Side-chain swaps in a minibinder against a HicB family antitoxin

The target was a type II toxin-antitoxin system HicB family antitoxin from Verrucomicrobiota, possibly one domain of it: MKTIHAVFQNDGEWFIARCLDLPVTTQGKTLAAAKKNLQEAVELYLETWGKSKKFRPAREVYLTSMEVSG

The starting design was an 86-residue minibinder: HSPSVLFYKAIFKKAKELGFEPKSPFYARHLAGFEDVSREEAAEKFKELFDQGVEEIEDEEEKKFYEENKEEFLKAFLKYWDEANQ

Predicted starting complex, target first:
């Protein structure tokens, strides 16, 4: 079993799931669907490229918000 | 099978066959729209989503790789579509 990190965003119509560790992004109508789709796509990626010696997931991930001018 | 799975299966497996490891994710807002569509509709949707994803890629080498091999990716997608819809 491998652990990956993802961020989920809701754009008002879809939940977008972005993997932080691999170049995979998926979507779903619910958070649960988006998560399931991401897991399936990541598993396909690892099945195909999992012998890559460059796969090194982050130990810790921090998410924050900040205000900026604009 | 969800449309995301078939789309990514085509991308990952064909890219591996062609020797280029993907660097950029494909963003496709409408992947879930493949339900109850014909094979021809699925092919058209794949082409739209593929083009949209490639346009968002910043790395010129990766962008060129996808552009030059689009027909191979479409062929792979349709193969997997056929397998999933038997």
């Amino acid at each position: 079993m491998k652990t990956i990190h993802a961020v989920f965003q809701n754009d008002g119509e879809w939940f977008i799931a972005r993997c932080l560790d691999l170049p995979v992004t998926t979507q779903g109508k619910t958070l649960a669907a988006a998560k399931k789709n991401l897991q399936e796509a990541v598993e396909l990626y690892l099945e195909t490229w999992g012998k890559s010696k460059k796969f090194r997931p982050a130990r810790e991930v921090y998410l924050t918000s900040m205000e900026v001018s604009g | 099978h969800s449309p995301s799975v078939l789309f990514y299966k085509a991308i990952f497996k064909k890219a591996k066959e062609l020797g280029f490891e993907p660097k950029s994710p494909f963003y496709a807002r409408h992947l879930a729209g493949f339900e109850d569509v014909s094979r021809e509709e699925a092919a058209e949707k794949f082409k739209e989503l593929f083009d949209q994803g490639v346009e968002e890629i910043e790395d010129e080498e990766e962008k060129k790789f996808y552009e030059e091999n689009k027909e191979e990716f479409l062929k792979a997608f349709l193969k997997y579509w056929d397998e999933a819809n038997q």

The site spanned a helical face and neighboring strands. From the binder's first helix, Tyr8 lay against target Thr25, Thr26 and Ala41, and Phe12 against target Leu44, Tyr45 and Thr48. The following binder loop ran from target Trp49 across the strands to target Trp14.

All structures and binding outcomes here were computed, and none was measured. Each trial was compared with the baseline, the best design so far.

Trial 1. Swapping binder Lys13 to Glu and Lys23 to Arg seemed to leave predicted affinity intact. Lys13 had made a salt bridge to target Glu47 and a hydrogen bond to target Thr48; Glu13 kept neither, and Arg23 sat near the like charge of target Lys54. The salt bridge was apparently dispensable. Neither swap was kept.

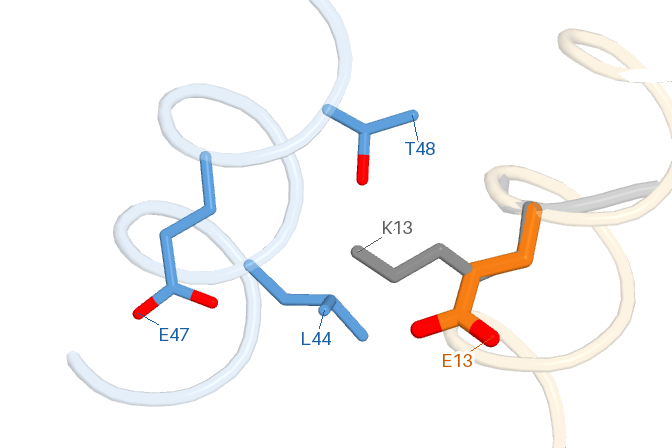
Binder Lys13 to Glu, with the old side chain gray, the new one orange and target Leu44, Glu47 and Thr48 blue. Only one of the repeated predictions is pictured each time, with dashes for its possible hydrogen bonds; the text goes by what most predictions agree on, which may be fewer bonds.

Trial 2. What binder Lys23 to Pro did to predicted binding was reduce it. Lys23 had only grazed target Pro23, and the variant could not be placed reliably, so contacts did not explain the loss. Proline restricts the backbone and may have distorted the loop. The baseline stood.

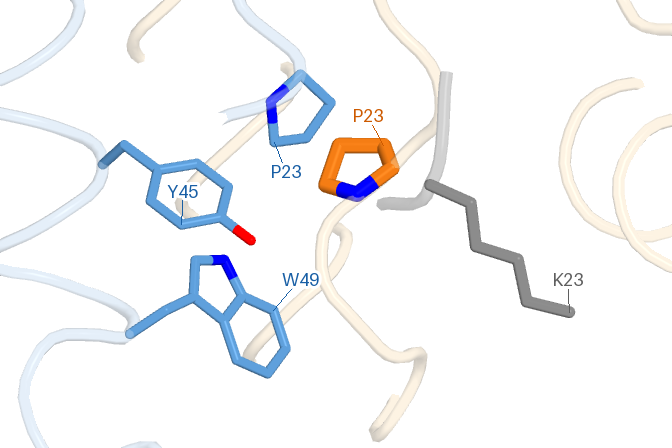
Binder Lys23 to Pro, laid onto the earlier pose, with target Pro23, Tyr45 and Trp49.

Trial 3. The computed annotation for binder Lys13 to Asn with Leu31 to Gln was affinity-neutral. Asn13 kept the hydrogen bond to target Thr48 without the salt bridge, Gln31 lost a faint contact with target Gln27, and binder Val5 came off target Leu44. Position 13 again appeared not to need a positive charge. The pair was set aside.

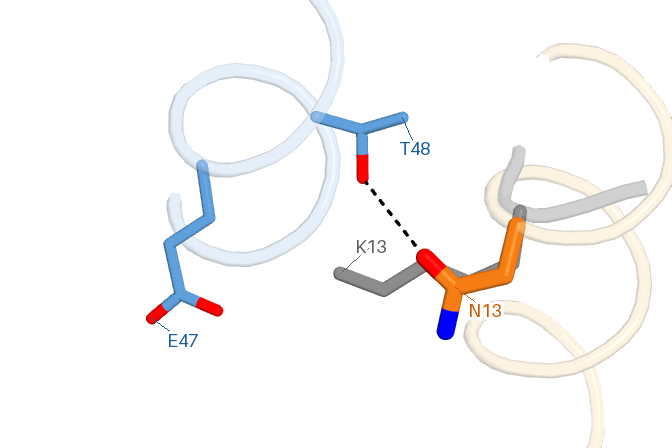
Binder Lys13 to Asn, with target Glu47 and Thr48.

Trial 4. When binder Lys9 to Ile, Tyr27 to Met and Leu31 to Gln were introduced, the modelled complex was weaker. Lys9 had rested on target Leu44, and Tyr27 on target Ile16 and Thr25. The variant had no dependable binding geometry, and no single swap could be blamed. All were discarded.

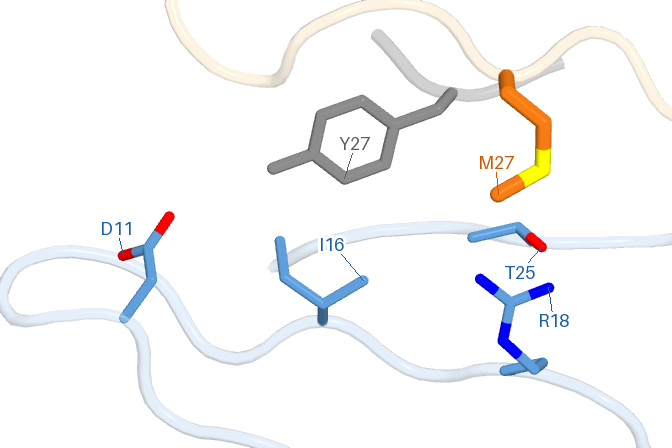
Binder Tyr27 to Met, with target Asp11, Ile16, Arg18 and Thr25.

Trial 5. The binder variant with Phe26 to Leu and Arg29 to Lys brought no predicted gain and no loss. Leu26 gave up a light touch on target Thr25, while Lys29, like the arginine, only brushed target Gln27. Both swaps preserved side-chain character at marginal contacts, which may explain the tolerance. Neither was adopted.

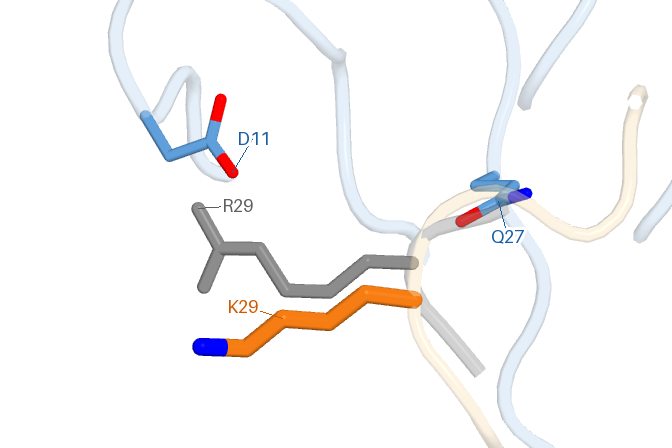
Binder Arg29 to Lys, with target Asp11 and Gln27.

Trial 6. Binder Glu21 to Asn with Ser24 to Pro seemed to diminish predicted affinity. Glu21 had hydrogen-bonded to target Tyr45 and leaned on target Trp49, whereas Ser24 hardly reached target Pro23. The variant's placement was uncertain; disrupted Glu21 contacts or a stiffened loop could each have been responsible. Both swaps were dropped.

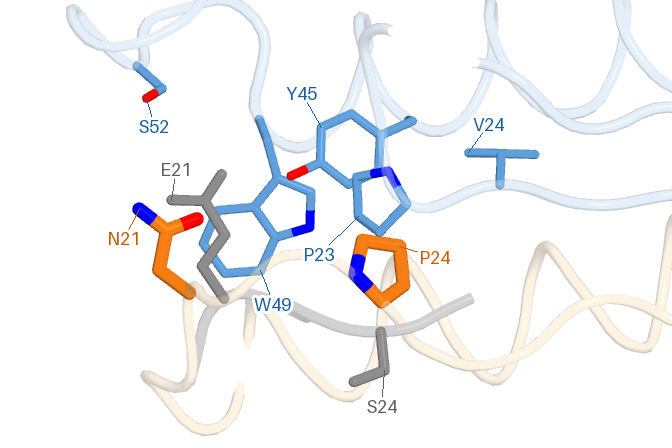
Binder Glu21 to Asn and Ser24 to Pro, laid onto the earlier pose, with target Pro23, Tyr45 and Trp49.

Trial 7. What binder Glu21 to Gly did to expected binding was lower it. No trustworthy arrangement emerged, but glycine has no side chain to accept a hydrogen bond from target Tyr45 or cover target Trp49, and it loosens loops. This lone swap suggested that Glu21 mattered in itself, and the glutamate stayed.

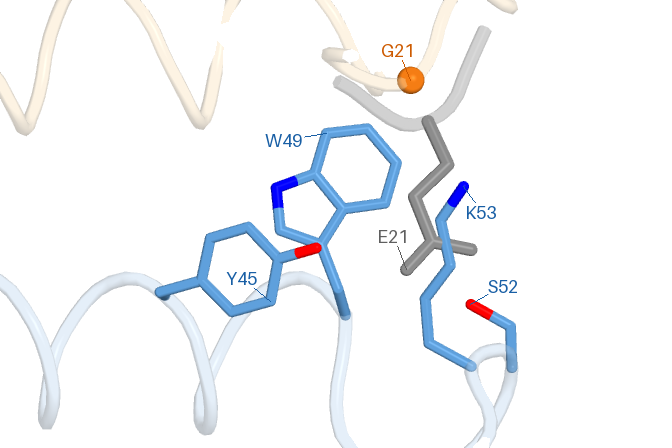
Binder Glu21 to Gly, with target Tyr45, Trp49, Ser52 and Lys53.

Trial 8. Binder Tyr27 to Phe, Ala28 to Pro and Arg29 to Lys were together annotated as neutral for predicted affinity. Phe27 lost the tyrosine's hold on target Ile16 and Thr25. Pro28 preserved a backbone hydrogen bond to target Gln27, and Lys29 added another. These changes may have cancelled, or each mattered little. The baseline remained.

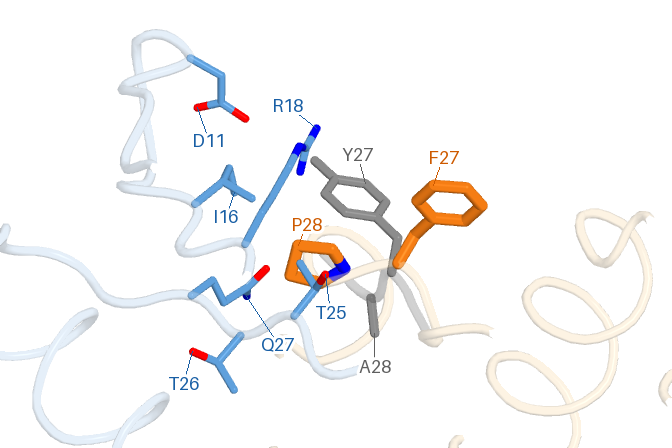
Binder Tyr27 to Phe and Ala28 to Pro, with target Ile16, Thr25 and Gln27.

Trial 9. When binder Ala15 to Ser and Arg29 to Lys were introduced, the modelled complex was tighter. Ser15, like the alanine, only skimmed target Trp49. Position 29 went from brushing target Gln27 to a backbone hydrogen bond with it and a salt bridge with target Asp11, although binder Val5 left target Leu44. The charge pairing was a plausible contributor, but Lys29 had brought no gain alongside other swaps in trials 5 and 8, so it could not take sole credit. Both swaps entered the baseline.

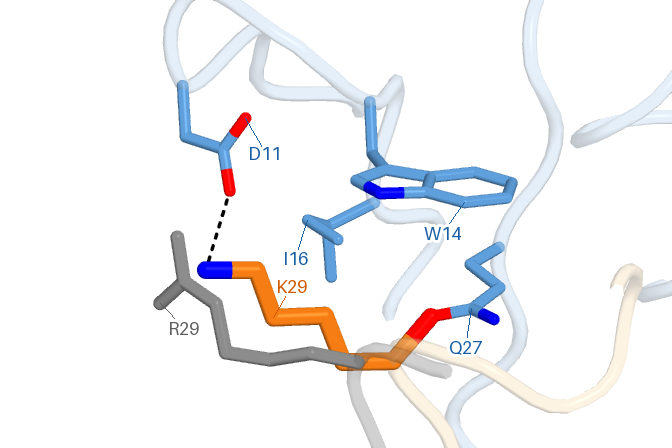
Binder Arg29 to Lys, with target Asp11, Trp14, Ile16 and Gln27.

Trial 10. The binder Ser4 to Ile variant was a keeper, predicted to bind better. Ser4, early in the first helix, had made no lasting contact, whereas Ile4 settled against target Thr26 and Asn37. The larger, branched hydrocarbon probably covered surface that serine could not reach. Elsewhere, binder His1 gained a hydrogen bond to target Glu40, Phe12 gained a backbone hydrogen bond to target Trp49, and Tyr27 renewed its contact with target Ile16. This became the baseline.

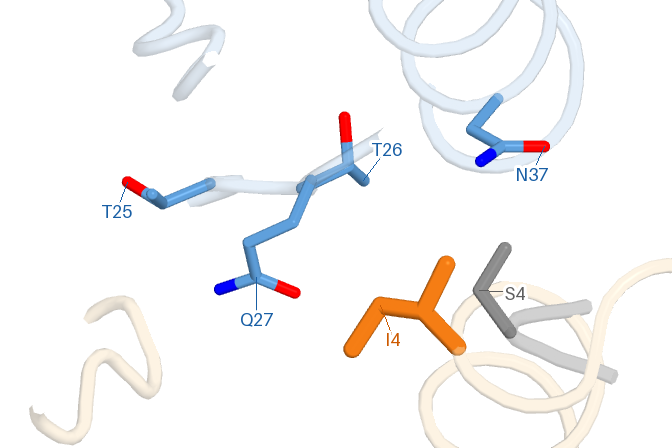
Binder Ser4 to Ile, with target Thr25, Thr26, Gln27 and Asn37.

Trial 11. Binder Phe12 to Met with Pro25 to Val seemed to diminish predicted affinity sharply. Met12 still met target Leu44, Tyr45 and Thr48 but lost the backbone bond to target Trp49. Val25 kept target Pro23 but not Val24, and binder Lys13 stopped resting on target Thr48. Both replacements were hydrophobic, so the shape or rigidity of one or both rings probably mattered. The pair was rejected.

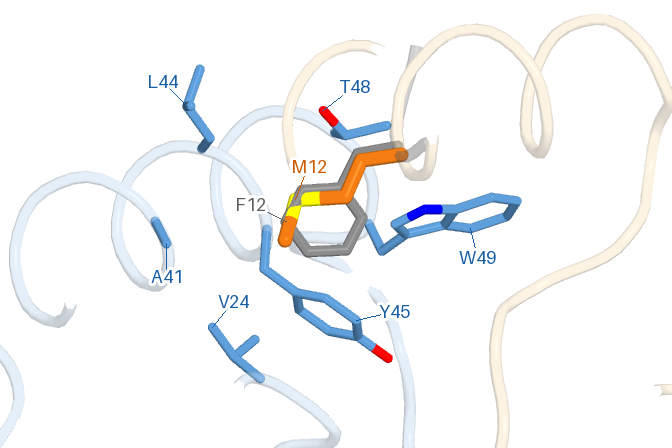
Binder Phe12 to Met, with target Leu44, Tyr45, Thr48 and Trp49.

Trial 12. What binder Tyr27 to Asn did to computed binding was essentially nothing. The ring's contacts with target Ile16 and Thr25 gave way to a hydrogen bond with target Arg18. This mixed patch of strand surface apparently accepted either packing or a polar partner. Tyr27 stayed.

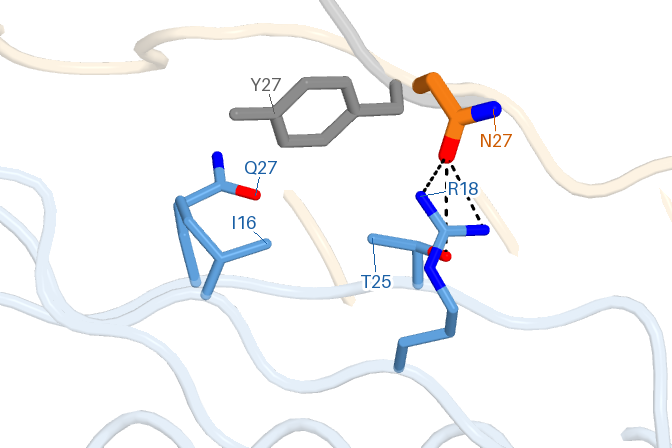
Binder Tyr27 to Asn, with target Ile16, Arg18, Thr25 and Gln27.

Trial 13. The computed annotation for binder Phe12 to Glu was strongly affinity-reducing. The phenyl ring had nestled among target Leu44, Tyr45 and Thr48, and the variant could not be positioned with confidence. A carboxylate is costly to take out of water and was probably a poor match for this largely nonpolar patch. Phe12 was retained.

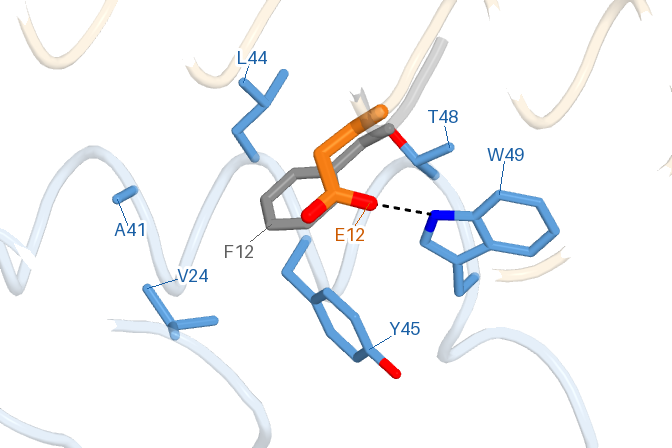
Binder Phe12 to Glu, with target Val24, Leu44, Tyr45 and Thr48.

Trial 14. When binder Ala32 to Val was introduced, the modelled complex was about as tight as before. This loop position exchanged contact with target Trp14 for a backbone hydrogen bond to target Gln27, seemingly an even trade. The swap was not carried forward.

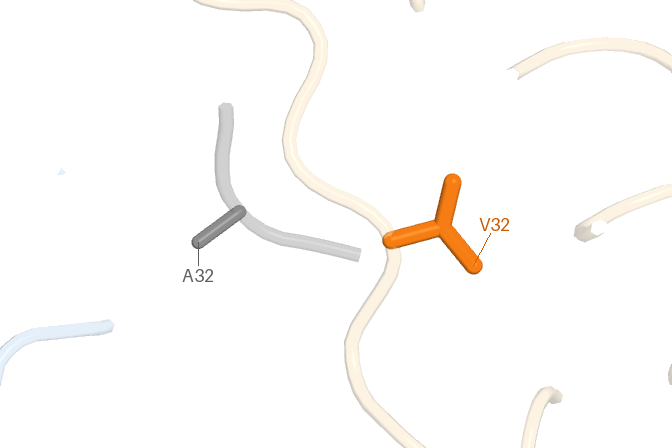
Binder Ala32 to Val, with the old binder laid onto the new pose and no target residue near enough to draw.

Trial 15. The binder Phe26 to Gly variant was one to drop, predicted to bind far worse. Phe26 had scarcely met target Thr25, and Gly26 gained a backbone hydrogen bond to it. Binder Ala32 and Glu35 also gained contacts with target Gln27 and Trp14, respectively, but binder Pro25 lost target Val24 and Tyr27 lost target Ile16. Since leucine had been tolerated in trial 5, a bulky side chain here may have held the loop in shape for its neighbors.

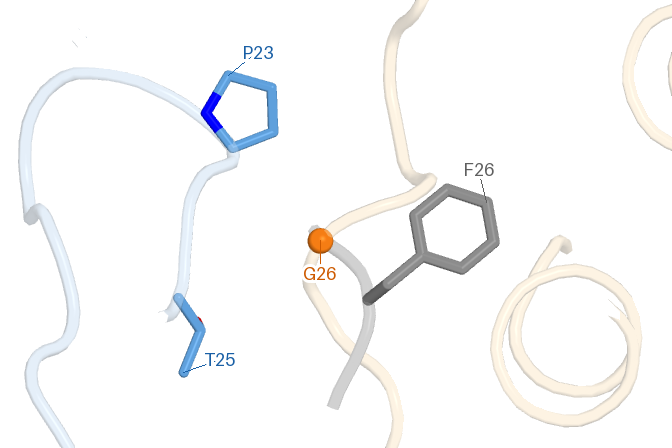
Binder Phe26 to Gly, with target Pro23 and Thr25.

Trial 16. Binder Ala28 to Ser, Ala32 to Gly and Gln52 to Glu together seemed to enhance predicted affinity. Neither position 28 in the loop nor position 52 in the second helix held a stable target contact in the baseline or the variant. Gly32 left target Trp14 and formed a backbone hydrogen bond to target Gln27, while binder Glu35 moved against that tryptophan and Leu31 came off target Gln27. Glycine may have let the loop resettle, but Val32 had made the same bond without benefit, so the cause remained open. All three swaps were kept.

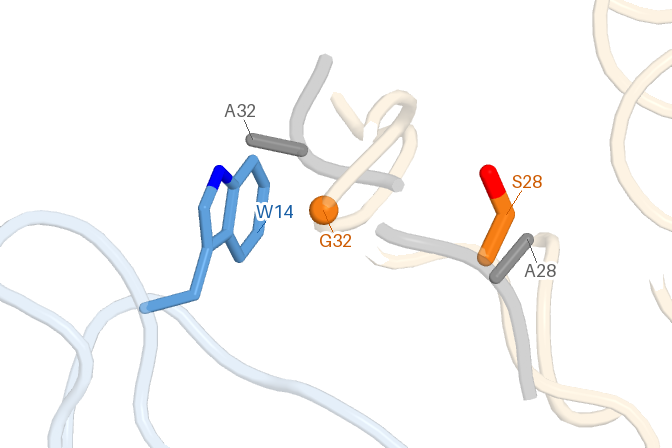
Binder Ala32 to Gly and Ala28 to Ser, with the old binder laid onto the new pose, beside target Trp14.

The best design combined Ser4 to Ile, Ala15 to Ser, Ala28 to Ser, Arg29 to Lys, Ala32 to Gly and Gln52 to Glu. It was predicted to bind far better than the start, with a confidently modelled interface.

Its sequence was: HSPIVLFYKAIFKKSKELGFEPKSPFYSKHLGGFEDVSREEAAEKFKELFDEGVEEIEDEEEKKFYEENKEEFLKAFLKYWDEANQ

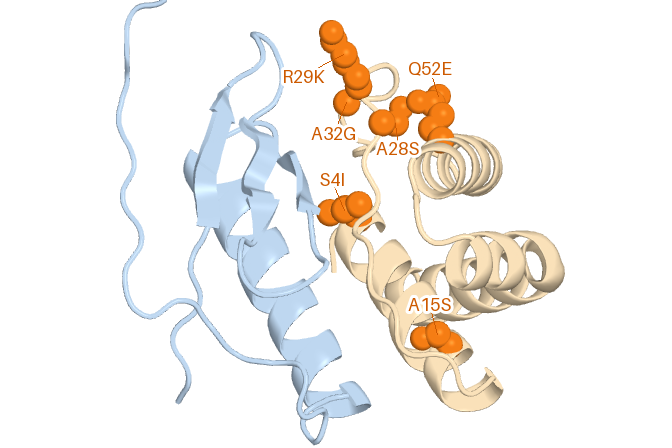
The final complex, with the target pale blue, the binder pale orange and side chains that differ from the start as orange spheres.

Against this target, the predictions favored a binder helix with a branched hydrophobic residue at position 4, facing target Thr26 and Asn37, and phenylalanine at 12, facing target Val24, Leu44, Tyr45 and Thr48. Binder Tyr8 and Lys16 also lined the interface but were never varied. In the binder loop, the predictions favored glutamate at 21 for target Tyr45 and Trp49, a bulky residue at 26, and possibly proline at 25. Lys29 and Gly32 were favored only as parts of combinations, and the Lys29 salt bridge was absent from the final model. Binder positions 13 and 27 tolerated some change. The swaps to avoid were a negative charge at 12, glycine at 21 or 26, proline at 23, and methionine at 12 paired with valine at 25.